Biochemist: The target is the copper chaperone CopZ: MTAETDTPQTTDSCCSPAGSCHGGAADVRIEPTAQTTAVYEVKGMTCGHCEGAVSSEIAEIAGVTSVEAVAATGQVTVTSEAPLTEEAVRAAVDEAGYELVGRTA

The starting design is a 94-residue minibinder: SMIVRYARRFVRRHFRALRRLYRRVENDPRARKLRGILIDALRVVRMLKEALRAAASGRLSRAERMRIERKLRKLLSRLKAIIIDIEYEDRQLN

Predicted structure:
């Protein structure tokens, strides 16, 4: 059996608690048990490369455990160990080259 | 610095071609995907130009220089990936 990085059917690749998330999901994180989730609106994401850039910069904020950026909707979902300041999220989005509109949830 | 010189040459080589391509497809309904990719490419070029300007200031601490050079590497990597997709999408239209 191929236990390689392409283990296609063992678990959902992005959410498994089986010691680590080796499934190669686009999300940058390991999922802790107690978390806060916020949804932000980001303007200017016009292609898939934008999603990676925004996700990567937000993931550098201390305490962030996962980020999902969706260019088609402009929504960025951020999970973290404690609530993030809007200022920190704005700085990360600005660093990636985009504009934080605000928090939507 | 080697990354600064490389980034400057890379921007000079690609900027006008990207702008020209964007202007050519700006109103083409068949090129919606390519336009979205080009908008992002031109944004990254602008960010590269800003970082290059900061690098040329001549009053940088060592920490500031390292931060700018890291930013240049990140932006170049992004732009190179975007250009590959631009070339593919442009070829699909022609």
């Amino acid at each position: 059996m191929t236990a390689e990085t392409d283990t296609p059917q063992t678990t959902d690749s992005c959410c498994s608690p089986a010691g680590s998330c080796h499934g190669g999901a686009a999300d940058v994180r390991i999922e802790p048990t107690a978390q806060t989730t916020a949804v932000y609106e980001v303007k200017g994401m016009t292609c898939g490369h934008c999603e990676g850039a925004v996700s990567s910069e937000i993931a550098e904020i201390a305490g962030v455990t996962s980020v999902e950026a969706v260019a088609a909707t402009g929504q960025v979902t951020v999970t973290s160990e404690a609530p993030l300041t809007e200022e920190a999220v704005r700085a990360a989005v600005d660093e990636a080259g985009y504009e934080l509109v605000g928090r939507t949830a | 610095s080697m990354i600064v010189r490389y980034a400057r040459r890379f921007v000079r080589r690609h900027f006008r071609a990207l702008r020209r391509l964007y202007r050519r497809v700006e109103n083409d309904p068949r090129a919606r995907k390519l336009r979205g990719i080009l908008i992002d490419a031109l944004r990254v070029v602008r960010m590269l130009k800003e970082a290059l300007r900061a690098a040329a200031s001549g009053r940088l601490s060592r920490a500031e220089r390292m931060r700018i050079e890291r930013k240049l590497r990140k932006l170049l990597s992004r732009l190179k990936a975007i250009i590959i997709d631009i070339e593919y999408e442009d070829r699909q239209l022609n």

How does it sit?

Structural biologist: All the structures and binding effects here are computed, not measured. The binder's second helix lies across target loop residues G44, T46 and C47 and reaches G97 and Y98. Its third helix meets target H49 and A53 and offers lysines to the acidic E57, E60 and E95.

Biochemist: What do the binder replacements I37Y+K71H+A81T do?

Structural biologist: I37 grazes target C47, K71 forms a salt bridge with target E95, and A81 grazes target H49. Predicted binding is weaker. Y37 rests against target C47 and H49, and T81 against H49, while H71 hydrogen-bonds to E95. Losing the charge pair may outweigh the added packing.

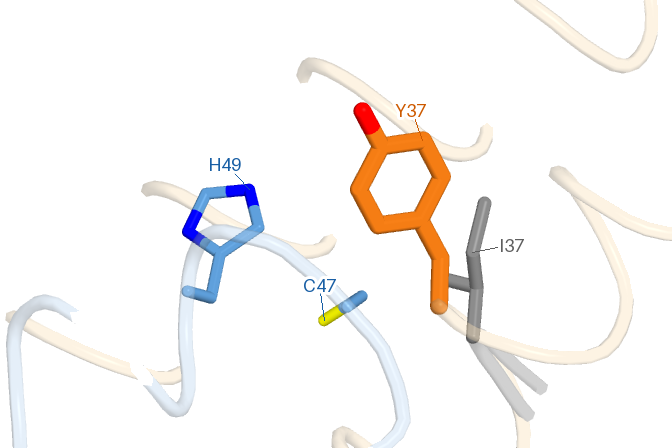
I37Y near target C47 and H49, with the old side chain gray, the new one orange and target residues blue. Here and below, any dashes link polar atoms that lie close in one sampled model; the text follows the consensus of the predictions, so the two can differ.

Biochemist: And D40E+R70G+K71L?

Structural biologist: D40 sits against target C47 and C50 and hydrogen-bonds to Y98. R70 brushes target E60, and K71 pairs with target E95. The calculation strongly disfavors this mutant and gives no reliable pose. Removing two positive charges beside glutamates could contribute.

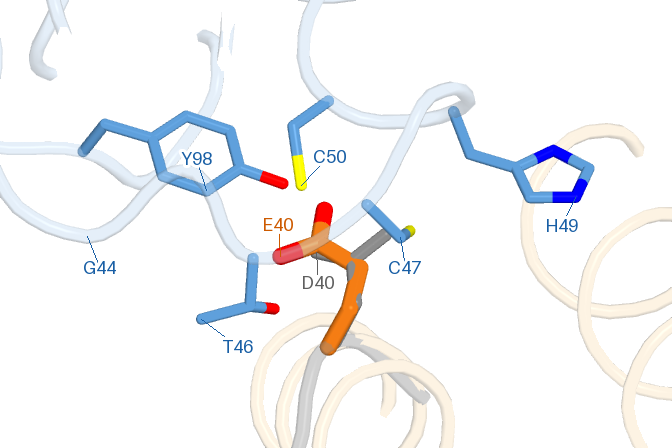
D40E overlaid on the earlier pose, with target C47, C50 and Y98.

Biochemist: What about M47Q+R78V+D85N?

Structural biologist: M47 covers target A96 and G97. R78 touches target A53 and hydrogen-bonds to Y98 and the A96 backbone, while D85 hydrogen-bonds to target H49. Predicted binding is much weaker, and the placement is uncertain. Valine cannot supply arginine's hydrogen bonds, which is one possible cause.

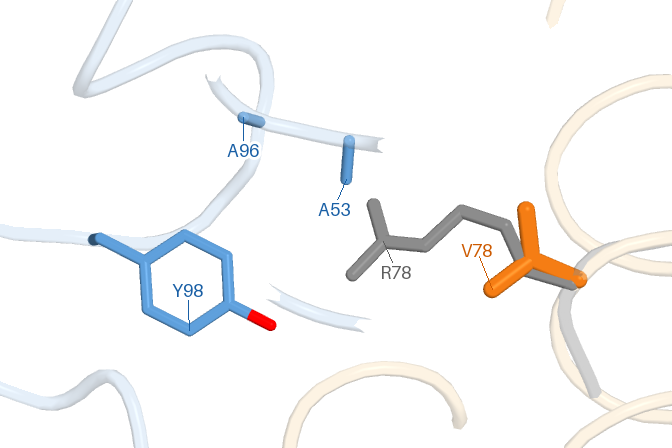
R78V overlaid on the earlier pose, with target A53, A96 and Y98.

Biochemist: What does I82A do alone?

Structural biologist: I82, on the third helix, leans on target H49. The replacement is predicted to be helpful, making this the current lead. Alanine still touches that histidine. A smaller side chain may fit more comfortably, though the contacts don't explain the gain.

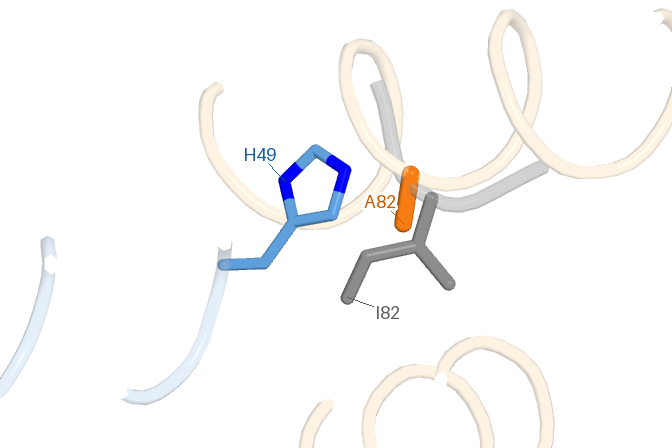
I82A beside target H49.

Biochemist: How does K71R+R78Y+A81G compare with that?

Structural biologist: In the current lead, K71 only skims target E95, R78 holds target A53, A96 and Y98, and A81 grazes target H49. The set is predicted to be very harmful. No dependable pose emerges, but losing arginine's bonds and loosening the helix with glycine are plausible costs.

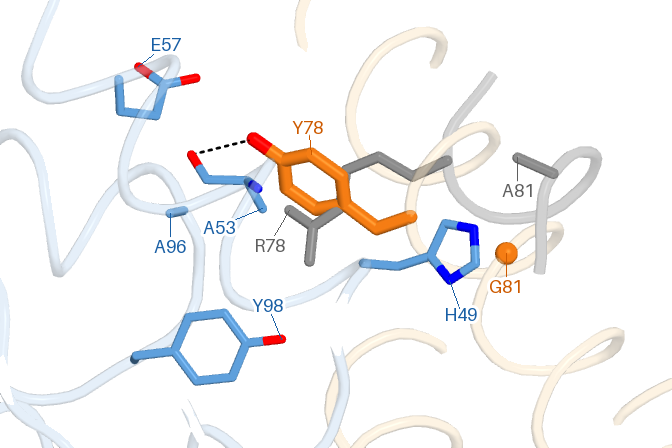
R78Y+A81G near target H49, A53, A96 and Y98.

Biochemist: And I39V+R78E+D85H?

Structural biologist: I39 touches target T46, R78 has the same partners, and D85 bonds to target H49. Predicted binding is far weaker, with no trustworthy geometry. Reversing the charge at 78 probably suits this acidic surface poorly.

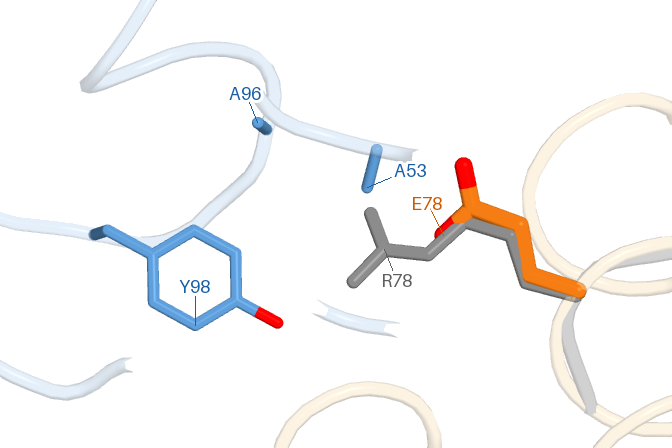
R78E overlaid on the earlier pose, with target A53, A96 and Y98.

Biochemist: What happens with F10V+F15E+D40N?

Structural biologist: Both phenylalanines lie on the first helix without steady target contact, while D40 meets target C47, C50 and Y98. This mutant is favored by the calculation and becomes the current lead. N40 keeps those contacts. Binder R43 gains a hydrogen bond to the target G97 backbone, and R78 loses its bond to target Y98. A neutral amide may suit the cysteines better, though the other replacements could contribute.

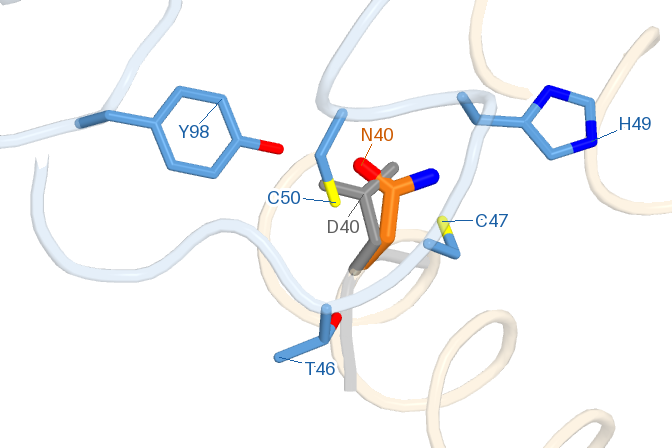
D40N near target C47, C50 and Y98.

Biochemist: What about G36K+N40S+K71I?

Structural biologist: The G36 backbone hydrogen-bonds to target T46, N40 lies against the target cysteines, and K71 pairs with target E95. The combination is heavily disfavored by the calculation and cannot be placed reliably. Lysine might crowd the target loop, while isoleucine cannot form a salt bridge.

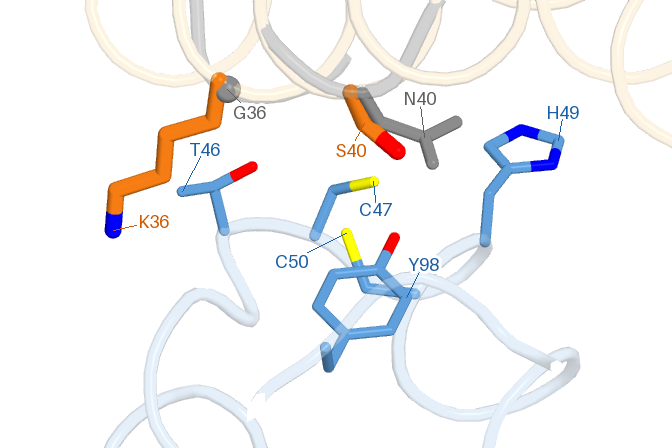
G36K+N40S overlaid on the earlier pose, with target T46, C47, C50 and Y98.

Biochemist: And R43M+R78I+A82L?

Structural biologist: R43 bonds to the target backbone at G44 and G97, R78 to that of target A96, and A82 touches target H49. Predicted binding is much weaker. The pose is unresolved, perhaps because hydrophobic side chains cannot make those hydrogen bonds.

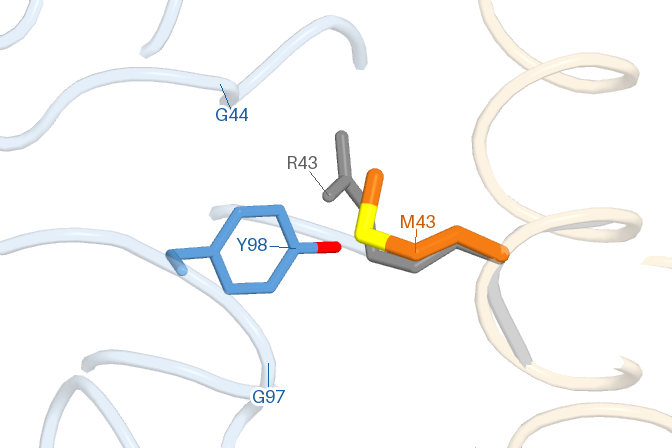
R43M overlaid on the earlier pose, with target G44, G97 and Y98.

Biochemist: What does K71Y do by itself?

Structural biologist: K71 makes the salt bridge to target E95. This single replacement is predicted to be very harmful and leaves no convincing pose. The lost charge, the bulky ring or both may be responsible.

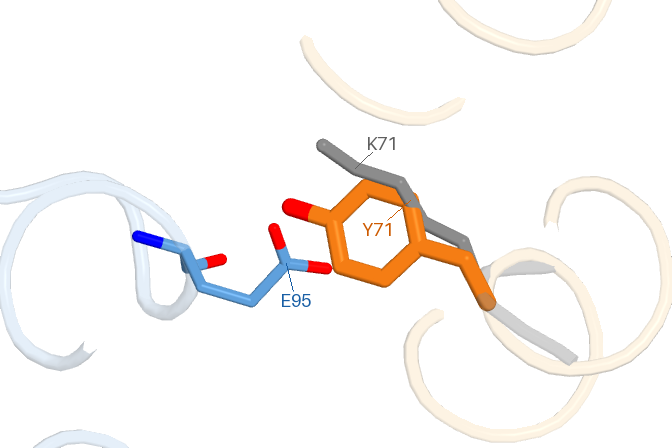
K71Y overlaid on the earlier pose, with target E95.

Biochemist: How does G36N+A81S+A82Q fare?

Structural biologist: G36 bonds to target T46, while A81 grazes target H49 and A82 rests on it. The calculation strongly disfavors the mutant. Larger polar groups may crowd these close approaches, but there is no reliable pose to check.

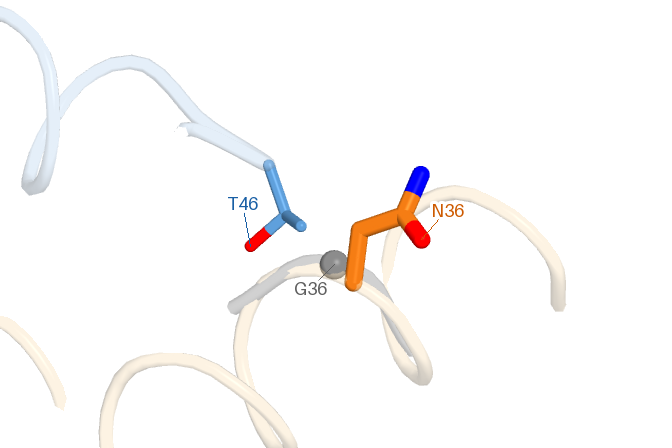
G36N overlaid on the earlier pose, with target T46.

Biochemist: And N40D+A81N+A82V?

Structural biologist: N40 meets target C47, C50 and Y98, and both alanines lie by target H49. Predicted binding is far weaker. Those contacts persist, and binder R78 even regains its bond to target Y98, so contacts don't explain the loss. Restoring charge at 40 and branching at 82 may undo the earlier gains.

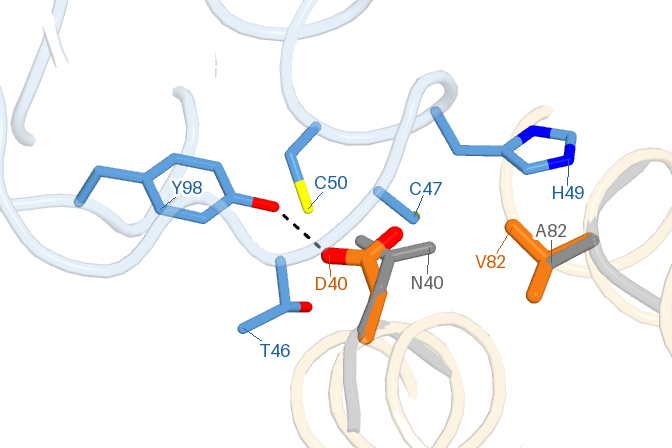
N40D+A82V near target C47, H49, C50 and Y98.

Biochemist: What about G36I+R43Y+A81H?

Structural biologist: G36 bonds to target T46, R43 bridges target G44 and G97, and A81 brushes target H49. These replacements are predicted to be very harmful, with the pose left uncertain. Bulk at 36 and losing the arginine are both suspects.

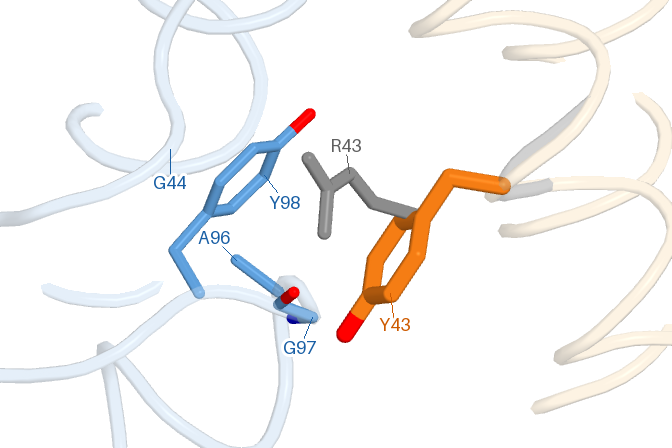
R43Y overlaid on the earlier pose, with target G44, G97 and Y98.

Biochemist: And M47S+K74A+A81R?

Structural biologist: M47 covers target A96 and G97, K74 pairs with target E57 and E60, and A81 skims target H49. Predicted binding is much weaker, and no clear arrangement emerges. Shortening 47 and 74 probably sacrifices packing and charge pairing.

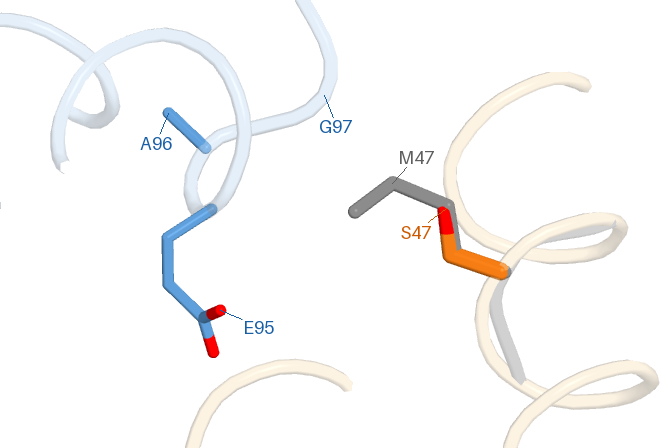
M47S overlaid on the earlier pose, with target E95, A96 and G97.

Biochemist: What happens with R43G+A82E+D85Y?

Structural biologist: R43 links target G44 and G97, while A82 and D85 both contact target H49. This set is strongly disfavored by the calculation. The pose is doubtful, possibly because both contacting helices lose hydrogen bonds.

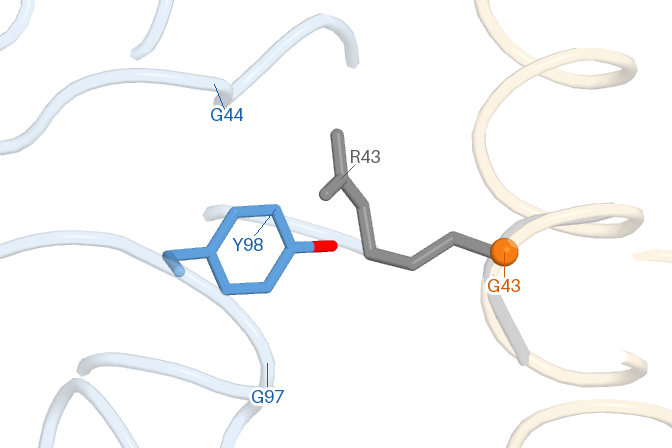
R43G overlaid on the earlier pose, with target G44, G97 and Y98.

Biochemist: And G36A alone?

Structural biologist: G36 reaches target T46 through its backbone. The replacement is predicted to be harmless, with no clear gain, so the current lead keeps glycine. Alanine preserves the bond and adds packing against that threonine, suggesting there is room for a methyl group.

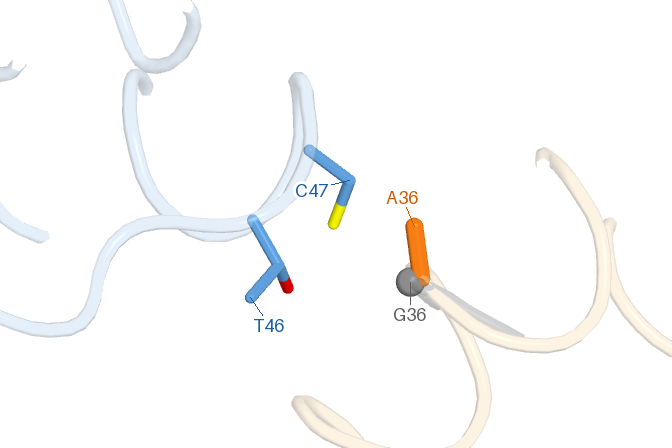
G36A beside target T46 and C47.

Biochemist: What about N40F+A81P+I84V?

Structural biologist: N40 touches the target cysteines and bonds to Y98, A81 grazes target H49, and I84 has no steady target contact. Predicted binding is stronger, and this becomes the current lead. F40 gives up the hydrogen bond but covers target C47, H49 and C50. P81 still only grazes, and V84 makes no lasting contact. Binder R70 gains a salt bridge to target E60, and R78 trades its bond to target A96 for a salt bridge to E57. Aromatic packing and charge pairing may both help, but no replacement is isolated.

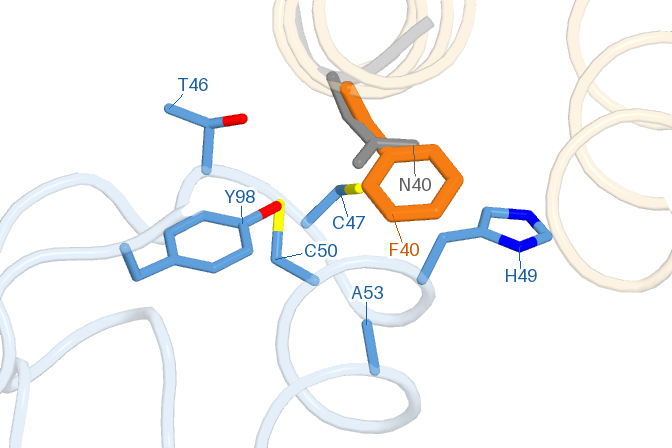
N40F near target C47, H49, C50 and Y98.

Biochemist: How does G36Y+F40H+R43M fare?

Structural biologist: G36 bonds to target T46, F40 covers the cysteine patch, and R43 bonds to target G44, G97 and Y98. The calculation strongly disfavors this mutant. Y36 merely packs against target T46, which binder I39 no longer does. H40 bonds to target Y98 but loses C47, and M43 retains only packing on target G97 and Y98. Lost hydrogen bonds at 36 and 43 probably contribute.

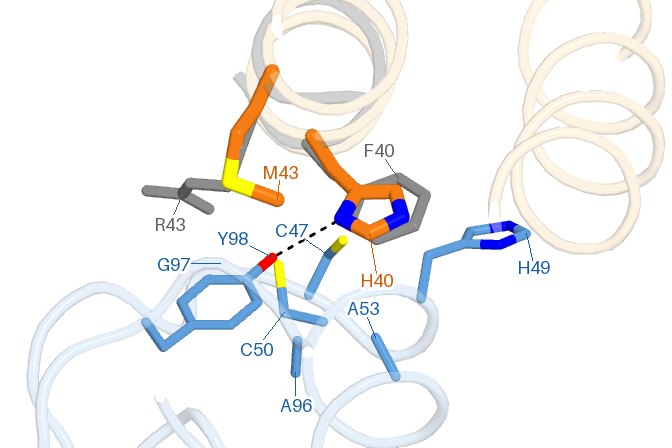
F40H+R43M near target C47, H49, C50, G97 and Y98.

Biochemist: And I37E+R78W+A82S?

Structural biologist: I37 now rests on target C47 and H49, R78 touches target A53 and pairs with E57, and A82 meets target H49. Predicted binding is weaker. E37 keeps only target C47, while S82 retains target H49. W78 lies against target A53, E57 and A96, but the salt bridges from binder positions 70 and 78 disappear. The ring's packing apparently cannot compensate.

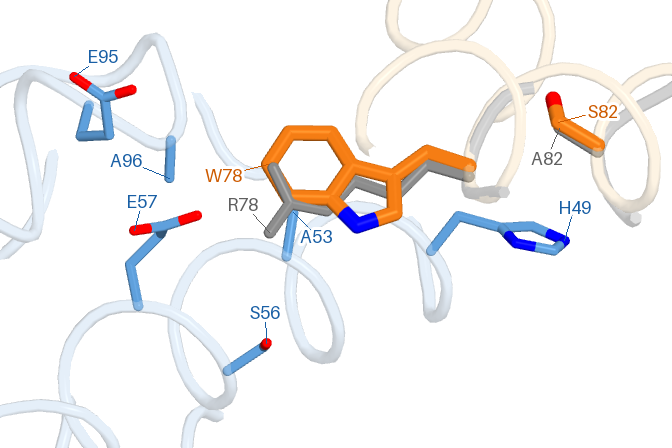
R78W+A82S near target H49, A53, E57 and A96.

Biochemist: Which design comes out best overall?

Structural biologist: The one carrying F10V+F15E+D40F+A81P+I82A+I84V. Its interface is confidently modelled, and its predicted binding is far stronger than the starting design's: SMIVRYARRVVRRHERALRRLYRRVENDPRARKLRGILIFALRVVRMLKEALRAAASGRLSRAERMRIERKLRKLLSRLKPAIVDIEYEDRQLN

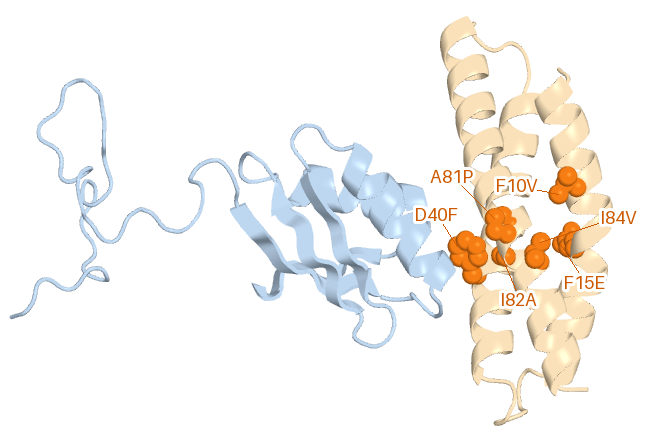
The final complex, with the target pale blue, the binder pale orange and side chains that differ from the start as orange spheres.

Biochemist: So what does CopZ want from a binder?

Structural biologist: On the binder's second helix, the predictions favor glycine or alanine at 36 and hydrophobic I37, I39 and F40 around target T46, C47, H49 and C50. They also favor R43 hydrogen-bonding to the target's loop backbones and M47 covering target A96 and G97.

On the third helix, they favor positive side chains at 70, 71, 74 and 78 facing target E57, E60 and E95, with small A82 and hydrogen-bonding D85 beside target H49.

They argue against bulk at 36 or 82, an acid at 40, and replacing R43, K71 or R78. Only positions 36, 71 and 82 are changed singly, so the other preferences are inferences from combined replacements and modelled contacts.